Target, an antibiotic biosynthesis monooxygenase from Pseudonocardia (possibly one domain of it): MTVIVITTLHGVTADGLREANRTQDATMQRIVEDARSKGCRHHVFAEAEDGSVVVFDEWTSREDFESFFGGQREIPDVMRAAGASATPTAASYTIIETTDSY

Starting antibody Fv: VH: EVQLVESGGGVVQPGRSLRLSCAASGFTFSSYAMHWVRQAPGKGPEWVAVIFSNGSDTHSADSVKGRFTISRDNSFNTLYLQMNSLGPEDTAVYYCARIPWVPLPGYNGKERYFWGQGTLVTVSS VL: QSVLTQPPSVSGAPGQRVTISCTGSSSKILELVLVHWYQQLPGRAPKLLIFDTKPADSGVPDRFSGSKSGTSASLAITGLQTEDEAYYYCQSNEFFRYAVVFGGGTKVTVL

Predicted structure:
Amino acid sequence: MTVIVITTLHGVTADGLREANRTQDATMQRIVEDARSKGCRHHVFAEAEDGSVVVFDEWTSREDFESFFGGQREIPDVMRAAGASATPTAASYTIIETTDSY
Amino acid sequence: EVQLVESGGGVVQPGRSLRLSCAASGFTFSSYAMHWVRQAPGKGPEWVAVIFSNGSDTHSADSVKGRFTISRDNSFNTLYLQMNSLGPEDTAVYYCARIPWVPLPGYNGKERYFWGQGTLVTVSS
Amino acid sequence: QSVLTQPPSVSGAPGQRVTISCTGSSSKILELVLVHWYQQLPGRAPKLLIFDTKPADSGVPDRFSGSKSGTSASLAITGLQTEDEAYYYCQSNEFFRYAVVFGGGTKVTVL
Repeated sequence: MTVIVITTLHGVTADGLREANRTQDATMQRIVEDARSKGCRHHVFAEAEDGSVVVFDEWTSREDFESFFGGQREIPDVMRAAGASATPTAASYTIIETTDSY
Repeated sequence: EVQLVESGGGVVQPGRSLRLSCAASGFTFSSYAMHWVRQAPGKGPEWVAVIFSNGSDTHSADSVKGRFTISRDNSFNTLYLQMNSLGPEDTAVYYCARIPWVPLPGYNGKERYFWGQGTLVTVSS
Repeated sequence: QSVLTQPPSVSGAPGQRVTISCTGSSSKILELVLVHWYQQLPGRAPKLLIFDTKPADSGVPDRFSGSKSGTSASLAITGLQTEDEAYYYCQSNEFFRYAVVFGGGTKVTVL
């Protein structure tokens, strides 16, 4: 069942993330290619009006997300570089198929 | 239904080795990180080690680092713990556990938390 | 060596409220974003009771609840019942150290 996973990166700011992207580009590219190969269909960082940073992902299943995340060792280092202060938290949503989906 | 069944416990002398096994069923074993957790008599649980789904990415507690090796065989849905240089401080019930590495609220995490019945390891002379 | 500190015991009469604290060590980095609680009956494996601050499933009585603030968390049992006599453990993760951490446990005694 296709899911959306929204992950909150506690302590990360948009500027911190941009800096991590600048200094960790090769690592971030390896992570996203690994995710794509394991069922990630969409991946974007976003900032809320209060400055909090989230990751929006679309995954082929919850299990695919868990297997990827459990096997990926480089994510904690990138998050630390971006200013992460705590373990990320996430919410998952099963996609509801409707005729207006695209 | 998820089942985790540990085996291989017993009484051993200090300095000896023991290998624990955990047979998994009722879920796609190869998709999950797996843990060993131990509980000494009268004490709280102590995390021992984790192995990620690919079988090569592992971490262990400082108290067992260099002595214990976690491994898995995804073809046979089996988790292992090789315990070397055992001492009295290693006496405990050893549990095989499926614990989410990234705890995710709203992720139905309760269905991700499973523990076996445990197997007792006693280290005594 | 537990990274999470719990009192070794608490007690109460039936119908009373008891609370169990779970506090991160000042000598270690604790990331208490999520704190879970387990109930352990004698001779049994620990069972997940509270997922973060809410009951883990519909079988957990409403009288159990969790709360957290900073590096500290609390399990509350209201309307204490004799069957609540058990060991209770908090659990969290050290994400950046790839570790799961447990509290030392609290015995709840029903008087």

The site comprises a helical stretch of the target from Arg62 to Arg80, interrupted at Gln72 and Arg73, then a loop from Ala84 to Pro88 and a strand from Thr89 to Tyr93. Initially, CDR-H3 lies between helix and strand, CDR-H2 meets Gly71 and Arg73, and the light chain covers Pro76 and the loop.

Antibody residues are marked HC (heavy chain) or LC (light chain) and numbered sequentially along each chain; unmarked residues belong to the target. All structures and effects on binding are computed predictions, not measurements.

## Variant 1

HC Pro105Leu/LC Val33Glu ranks better than the starting design and becomes the running best. HC Leu105 adds contact with Thr89 and forms a backbone hydrogen bond with Ala90, plausibly because leucine has the amide hydrogen that proline lacks. LC Glu33 exchanges valine's contact with Thr89 for Ala86 and Thr87, hydrogen-bonding to the latter's side chain and backbone. Either mutation could supply the gain.

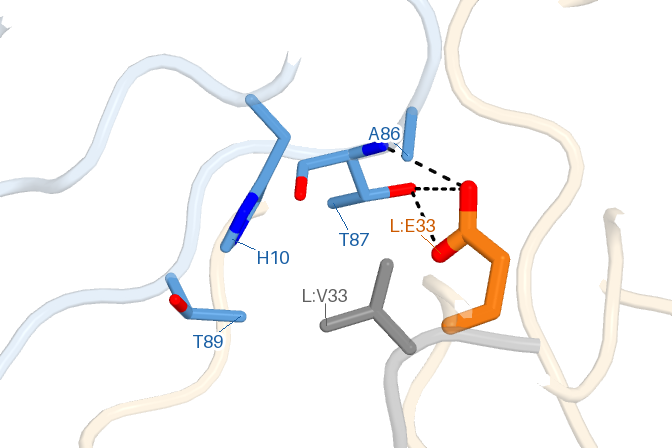
LC Val33Glu near Ala86, Thr87 and Thr89, with the old side chain gray, the new one orange and target residues blue. The close-ups each come from a single predicted structure, whose polar contacts are dashed; the text counts only contacts that most of the models share.

## Variant 2

HC Leu105Glu/HC Arg112Phe ranks far worse and is discarded. Its placement on the target is too uncertain to assign new contacts. Phenylalanine cannot reproduce the salt bridge from HC Arg112 to Glu66, and glutamate puts a charge where leucine met Thr89 and Ala90; both may be costly.

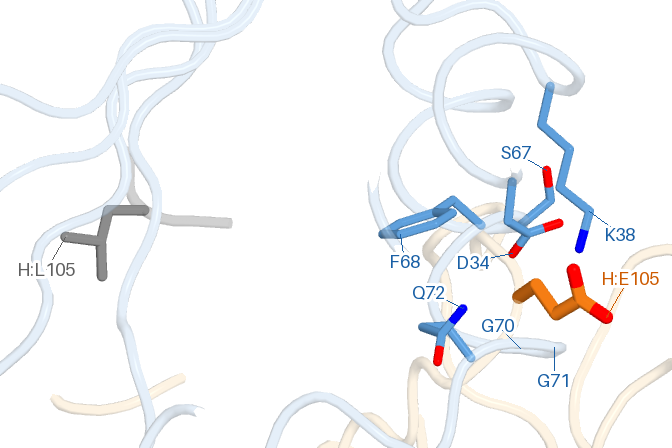
HC Leu105Glu, with the variant superimposed on the earlier pose and Ser67, Phe68, Gly70 and Gly71 drawn.

## Variant 3

With HC Leu104Ile/LC Tyr98His, the design ranks better, and both mutations are carried forward. HC Ile104 stays against Phe65 and Glu66 but leaves Ala90. Tyrosine at LC position 98 bonded to the Arg73 backbone; the smaller histidine hydrogen-bonds to Arg73 and Asp77 while still touching Pro76. These polar contacts may help, although the mutations are not separated here.

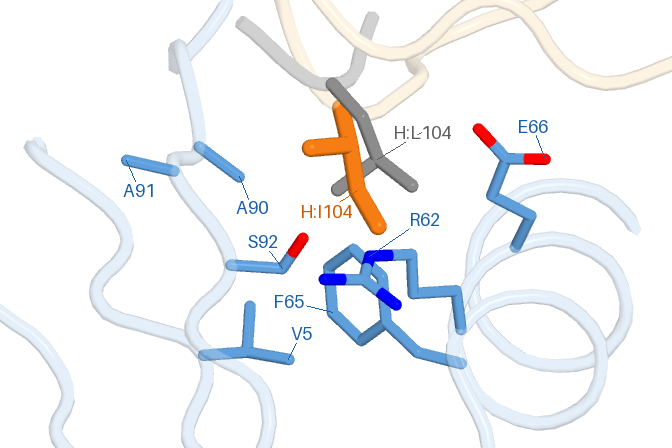
HC Leu104Ile among Arg62, Phe65, Glu66 and Ala90.

## Variant 4

HC Ile104Leu/HC Arg112Lys/LC His98Tyr ranks far worse, leaving variant 3 as the running best. The pose shifts, HC Leu104 trades Glu66 for Ala90, and LC Tyr98 returns to the Arg73 backbone without bonding to Asp77. HC Lys112 loses the Glu66 salt bridge despite its positive charge, suggesting that arginine's reach or guanidinium group matters.

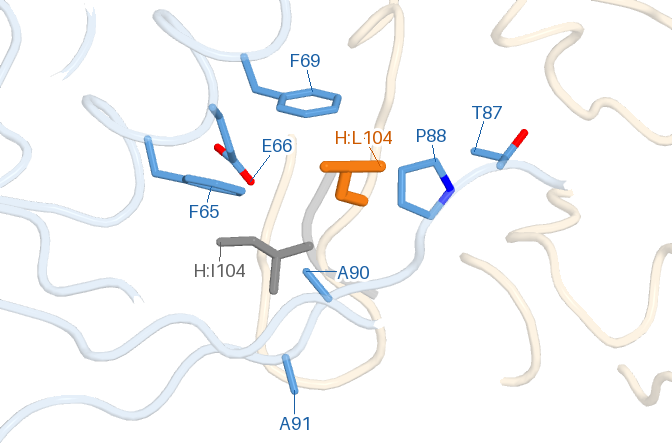
HC Ile104Leu beside Phe65, Glu66 and Ala90.

## Variant 5

HC Val102Ile/HC Gly106Asn/LC Leu32Lys ranks far better and takes over as the running best. Where glycine made no lasting contact, HC Asn106 touches Ala91 and hydrogen-bonds to the Ser92 backbone, extending the interface along the strand. HC Ile102 keeps valine's partners, Phe69 and Pro88, and may fill the space between them more fully. LC Lys32 contacts Ser85 instead of Ala86. The gain belongs to the combination.

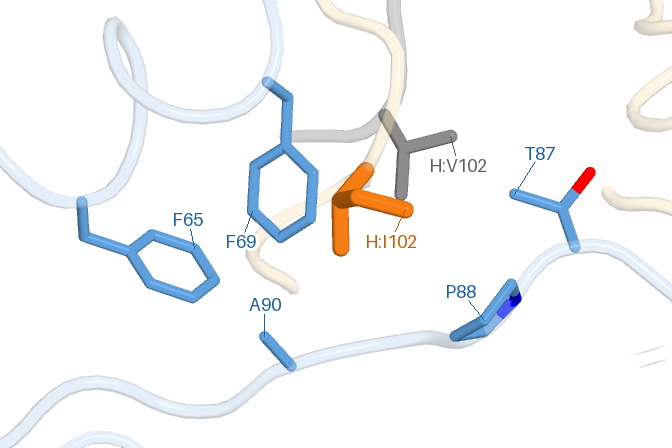
HC Val102Ile near Phe65, Phe69 and Pro88.

## Variant 6

The triple mutant HC Arg98Pro/HC Trp101Phe/LC Asn93Leu ranks far worse and is dropped. HC Trp101 spanned Phe69 and Pro76, whereas the smaller phenylalanine meets only Gly70. HC Pro98 loses arginine's faint contact with Glu66 and could distort the base of CDR-H3. LC Leu93, like asparagine, only grazes Thr87. The salt bridge from HC Asp57 to Arg73 also disappears.

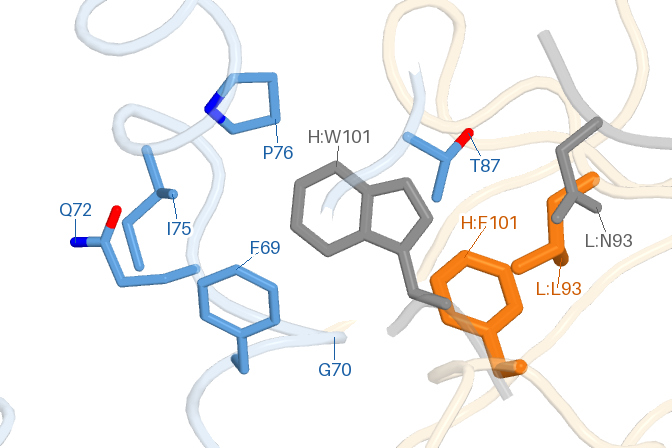
HC Trp101Phe and LC Asn93Leu with Phe69, Gly70, Pro76 and Thr87.

## Variant 7

HC Ile104Gly/HC Tyr107Phe ranks far worse, and variant 5 stands. In the running best, HC Ile104 joins the helix (Arg62, Phe65, Glu66) to the strand (Ala90, Ala91); glycine merely brushes Ala90, probably leaving a gap. Without its hydroxyl, HC Phe107 loses the hydrogen bond to Arg62 and lies against Phe65, Glu66 and Ser92 instead.

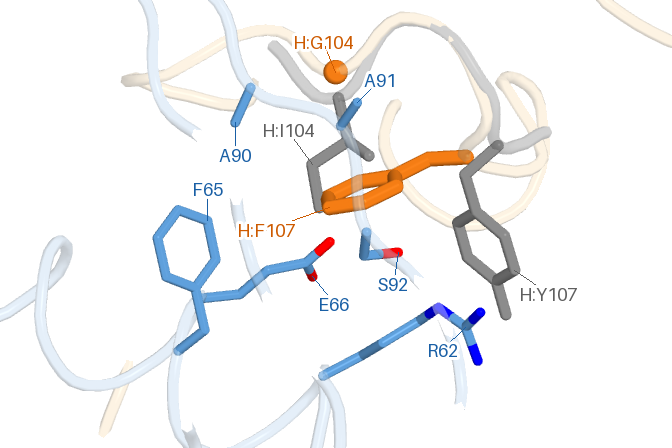
HC Ile104Gly and HC Tyr107Phe with Arg62, Phe65, Glu66, Ala90 and Ser92.

## Variant 8

Combining HC Phe52His/HC Leu105Val/LC Leu34Phe gives a design that ranks far worse and is not kept. HC His52 replaces phenylalanine's broad contact across Gly71, Gln72 and Arg73 with a hydrogen bond to the Gly70 backbone, possibly a poor exchange. HC Val105 retains the Ala90 backbone bond but touches Ala91 rather than Thr89. LC Phe34 meets Thr89 as leucine did.

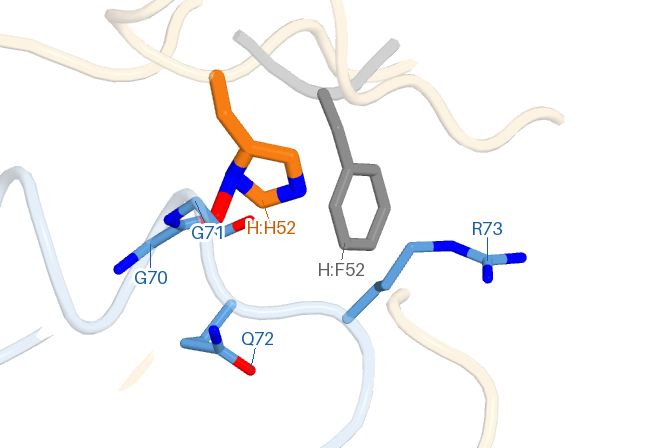
HC Phe52His beside Gly70, Gly71, Gln72 and Arg73.

## Variant 9

HC Asn106Leu/LC Lys32Met ranks far worse, so neither mutation is retained. Leucine is close to asparagine in size but has no side-chain amide: the Ser92 hydrogen bond and Ala91 contact vanish, leaving only glancing contacts. LC Met32 leaves Ser85 and scarcely reaches Thr87. The exposed strand edge appears to suit a polar partner.

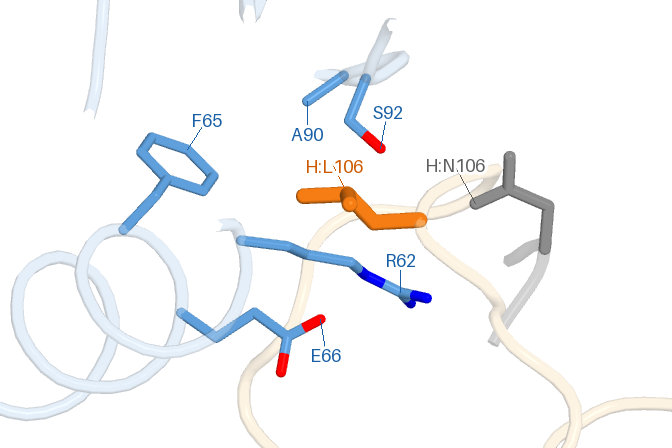
HC Asn106Leu near Arg62, Glu66 and Ser92, with the old binder superimposed on the new pose.

## Variant 10

LC Glu33His/LC Phe95Lys ranks far worse and is set aside. LC Phe95 covered a largely nonpolar patch of Pro76, Met79, Thr87 and Pro88, which the charged lysine all but abandons, a likely source of the loss. LC His33 still hydrogen-bonds to the Thr87 side chain, but not to its backbone.

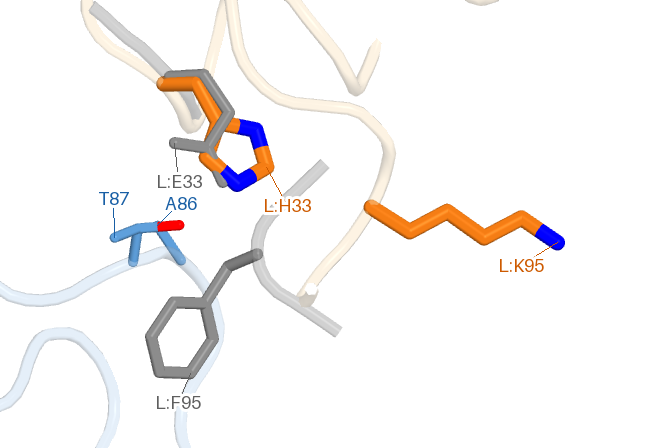
LC Phe95Lys and LC Glu33His beside Ala86 and Thr87, with the old binder superimposed on the new pose.

## Variant 11

For HC Ile104Leu/LC Lys32Leu, the design ranks far worse; the running best is unchanged. HC Leu104 keeps Arg62 and Ala90 but loses Phe65, Glu66 and Ala91, while LC Leu32 touches Ser85 just as lysine did. This suggests that HC position 104 depends on isoleucine's β-branched shape as well as its hydrophobicity.

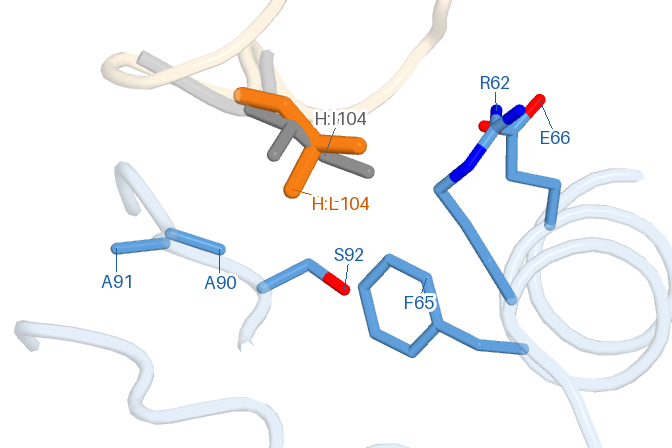
HC Ile104Leu among Arg62, Phe65, Glu66, Ala90 and Ala91.

## Variant 12

HC Ile102Val/HC Pro103Gly ranks far worse and goes no further. HC Val102 reaches Phe69 but no longer Pro88. HC Gly103 preserves the backbone bond to Ala90 while losing proline's contacts with Thr87 and Thr89. Reduced nonpolar contact and a more flexible CDR-H3 may both contribute.

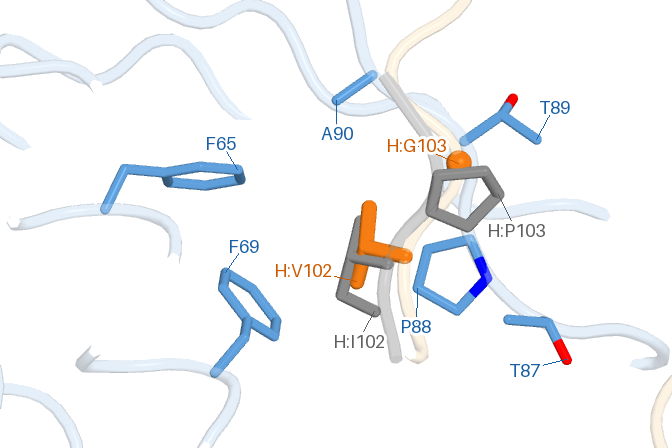
HC Ile102Val and HC Pro103Gly with Phe69, Thr87, Pro88, Thr89 and Ala90.

## Variant 13

HC Trp101Tyr/LC Phe95Val ranks worse and is not adopted. LC Val95 withdraws from the patch around Pro76 and Met79 and touches only Ala86. HC Tyr101 leaves Phe69 to lie against Pro76, Thr87 and Pro88, former partners of LC Phe95. It may partly compensate there, but Phe69 loses an aromatic neighbor.

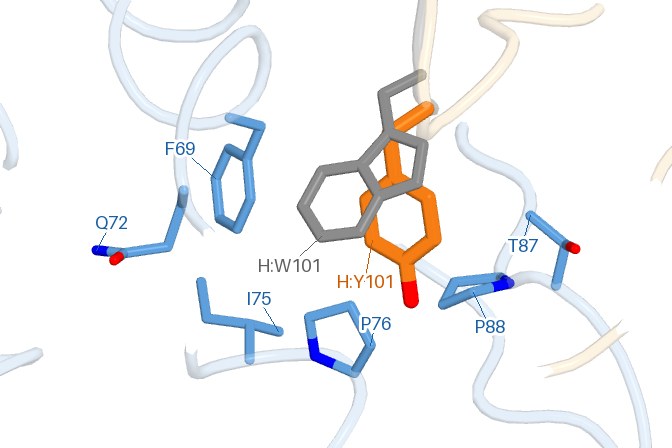
HC Trp101Tyr near Phe69, Pro76, Thr87 and Pro88.

## Variant 14

The pair HC Tyr32Phe/LC Leu34Gln ranks worse, and the running best holds. HC Phe32, in CDR-H1, keeps Ser67 and adds Glu66, while LC Gln34 remains against Thr89. With no contact lost, the interface offers no clear explanation.

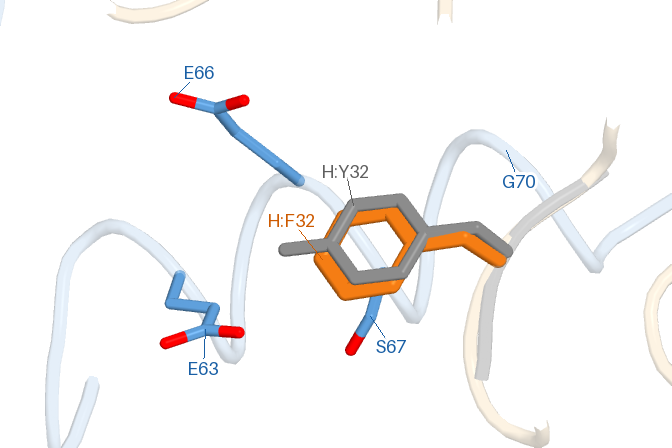
HC Tyr32Phe beside Glu66 and Ser67.

## Variant 15

HC Pro103Tyr/HC Ile104Lys ranks far worse and is discarded. HC Tyr103 keeps proline's contacts and adds a backbone bond with Pro88. HC Lys104 forms a salt bridge with Glu66 but gives up Arg62, Phe65, Ala90 and Ala91. The new polar bonds apparently cannot offset the loss of nonpolar filling, or perhaps of proline's rigidity.

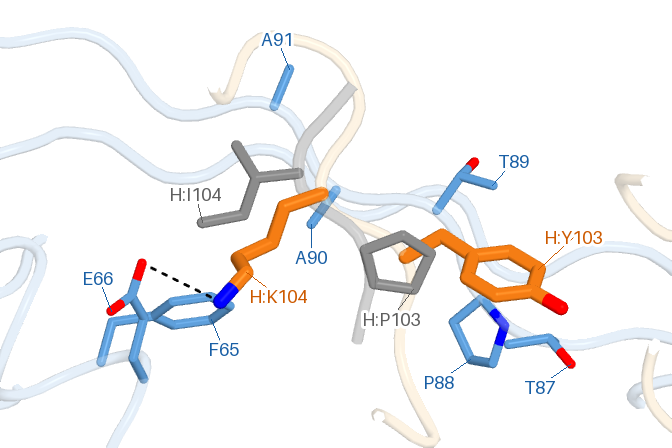
HC Ile104Lys and HC Pro103Tyr with Phe65, Glu66, Pro88 and Ala90.

## Variant 16

With HC Tyr107Leu/HC Arg112Lys, the design ranks worse and is passed over. HC Leu107 still touches Arg62 but cannot hydrogen-bond to it through its side chain, and HC Lys112 again fails to engage Glu66. Both mutations remove polar links to the same helix, which probably explains the decline.

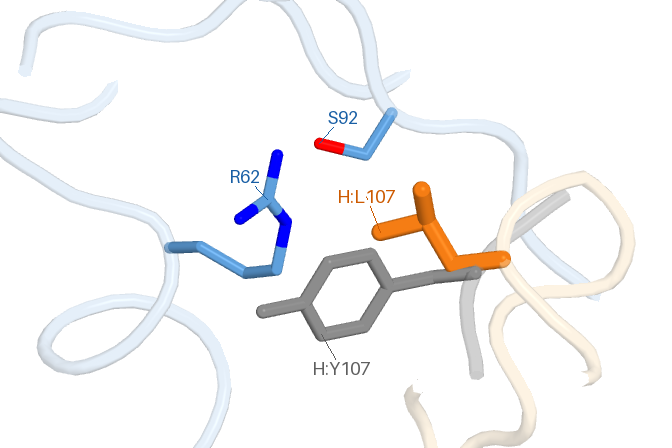
HC Tyr107Leu near Arg62 and Ser92.

## Variant 17

LC Lys32Leu/LC His98Tyr ranks about the same, and variant 5 remains the running best. LC Leu32 only skims Ser85 and Ala86, where lysine rested against Ser85. LC His98, which in the running best touches Arg73 and Pro76 without hydrogen bonds, gives way to a tyrosine that keeps Pro76 and bonds to the Arg73 backbone. Unless the effects cancel, both positions are tolerant, which points to the HC mutations as the main cause of the losses in variants 4 and 11.

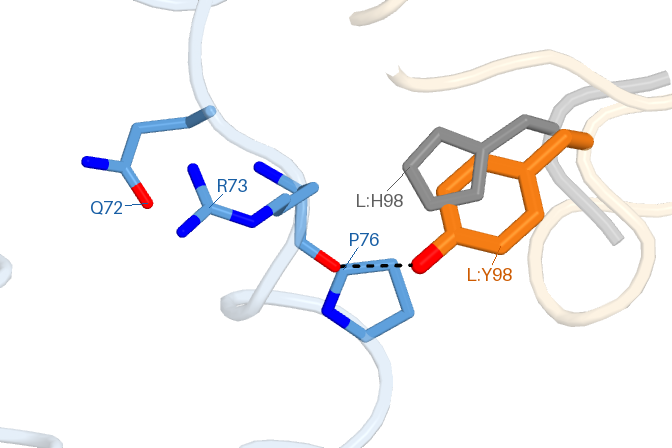
LC His98Tyr beside Gln72, Arg73 and Pro76.

## Variant 18

HC Phe52Trp/HC Ile102Tyr/HC Leu105Asn ranks far worse and is not carried forward. HC Trp52 loses Gln72, and HC Asn105 keeps the Ala90 backbone bond but loses Thr89. HC Tyr102 adds Phe65, Ala90 and a hydrogen bond to Thr7, yet HC Ala33 and HC Ser53 release Gly70. The bulkier rings may displace neighboring loops.

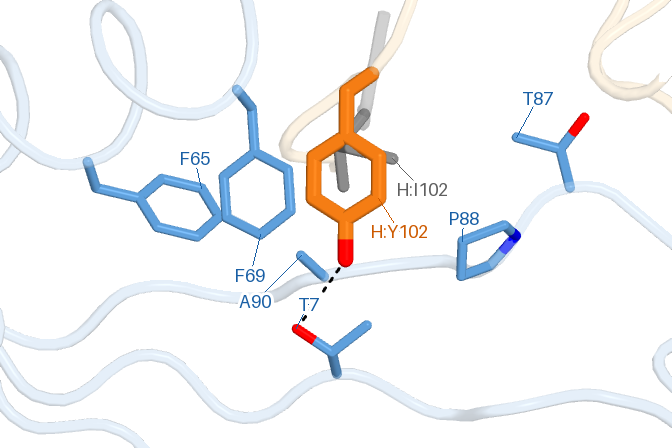
HC Ile102Tyr among Thr7, Phe65, Phe69, Pro88 and Ala90.

## Final design and site preferences

The best design overall is variant 5, which ranks far better than the start and has a confidently predicted interface. It carries HC Val102Ile/HC Leu104Ile/HC Pro105Leu/HC Gly106Asn and LC Leu32Lys/LC Val33Glu/LC Tyr98His.

Final sequence: VH: EVQLVESGGGVVQPGRSLRLSCAASGFTFSSYAMHWVRQAPGKGPEWVAVIFSNGSDTHSADSVKGRFTISRDNSFNTLYLQMNSLGPEDTAVYYCARIPWIPILNYNGKERYFWGQGTLVTVSS VL: QSVLTQPPSVSGAPGQRVTISCTGSSSKILEKELVHWYQQLPGRAPKLLIFDTKPADSGVPDRFSGSKSGTSASLAITGLQTEDEAYYYCQSNEFFRHAVVFGGGTKVTVL

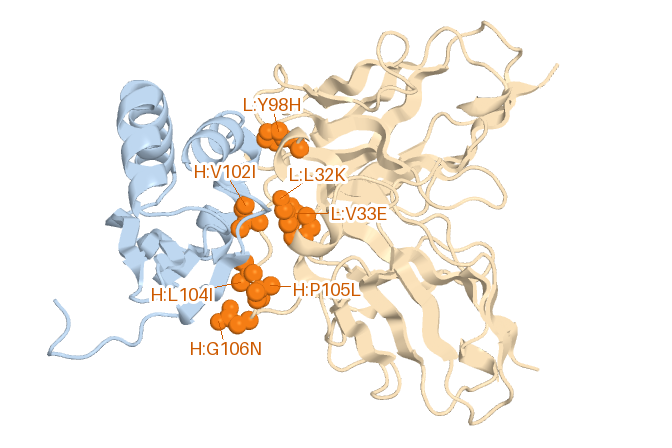
The whole final complex, with the target pale blue, the binder pale orange and side chains that differ from the start as orange spheres.

Because every variant combines mutations, individual preferences are inferred. The predictions favor a closely fitted nonpolar CDR-H3 between helix and strand: HC Trp101 across Phe69 and Pro76, HC Ile102 against Phe69 and Pro88, HC Pro103 and HC Leu105 along Thr89 with backbone bonds to Ala90, and HC Ile104 beside Phe65. Phenylalanine is favored at LC position 95, over Pro76 and Met79, and at HC position 52, along Gly71 to Arg73.

Around this core, the predictions favor specific polar pairs: HC Asn106 with the Ser92 backbone, HC Tyr107 with Arg62, HC Arg112 with Glu66, and LC Glu33 with Thr87. LC positions 32 and 98 appear more permissive. They disfavor charges or glycine in the nonpolar core, larger rings at HC positions 52 and 102, and even the conservative replacements HC Ile104Leu and HC Arg112Lys.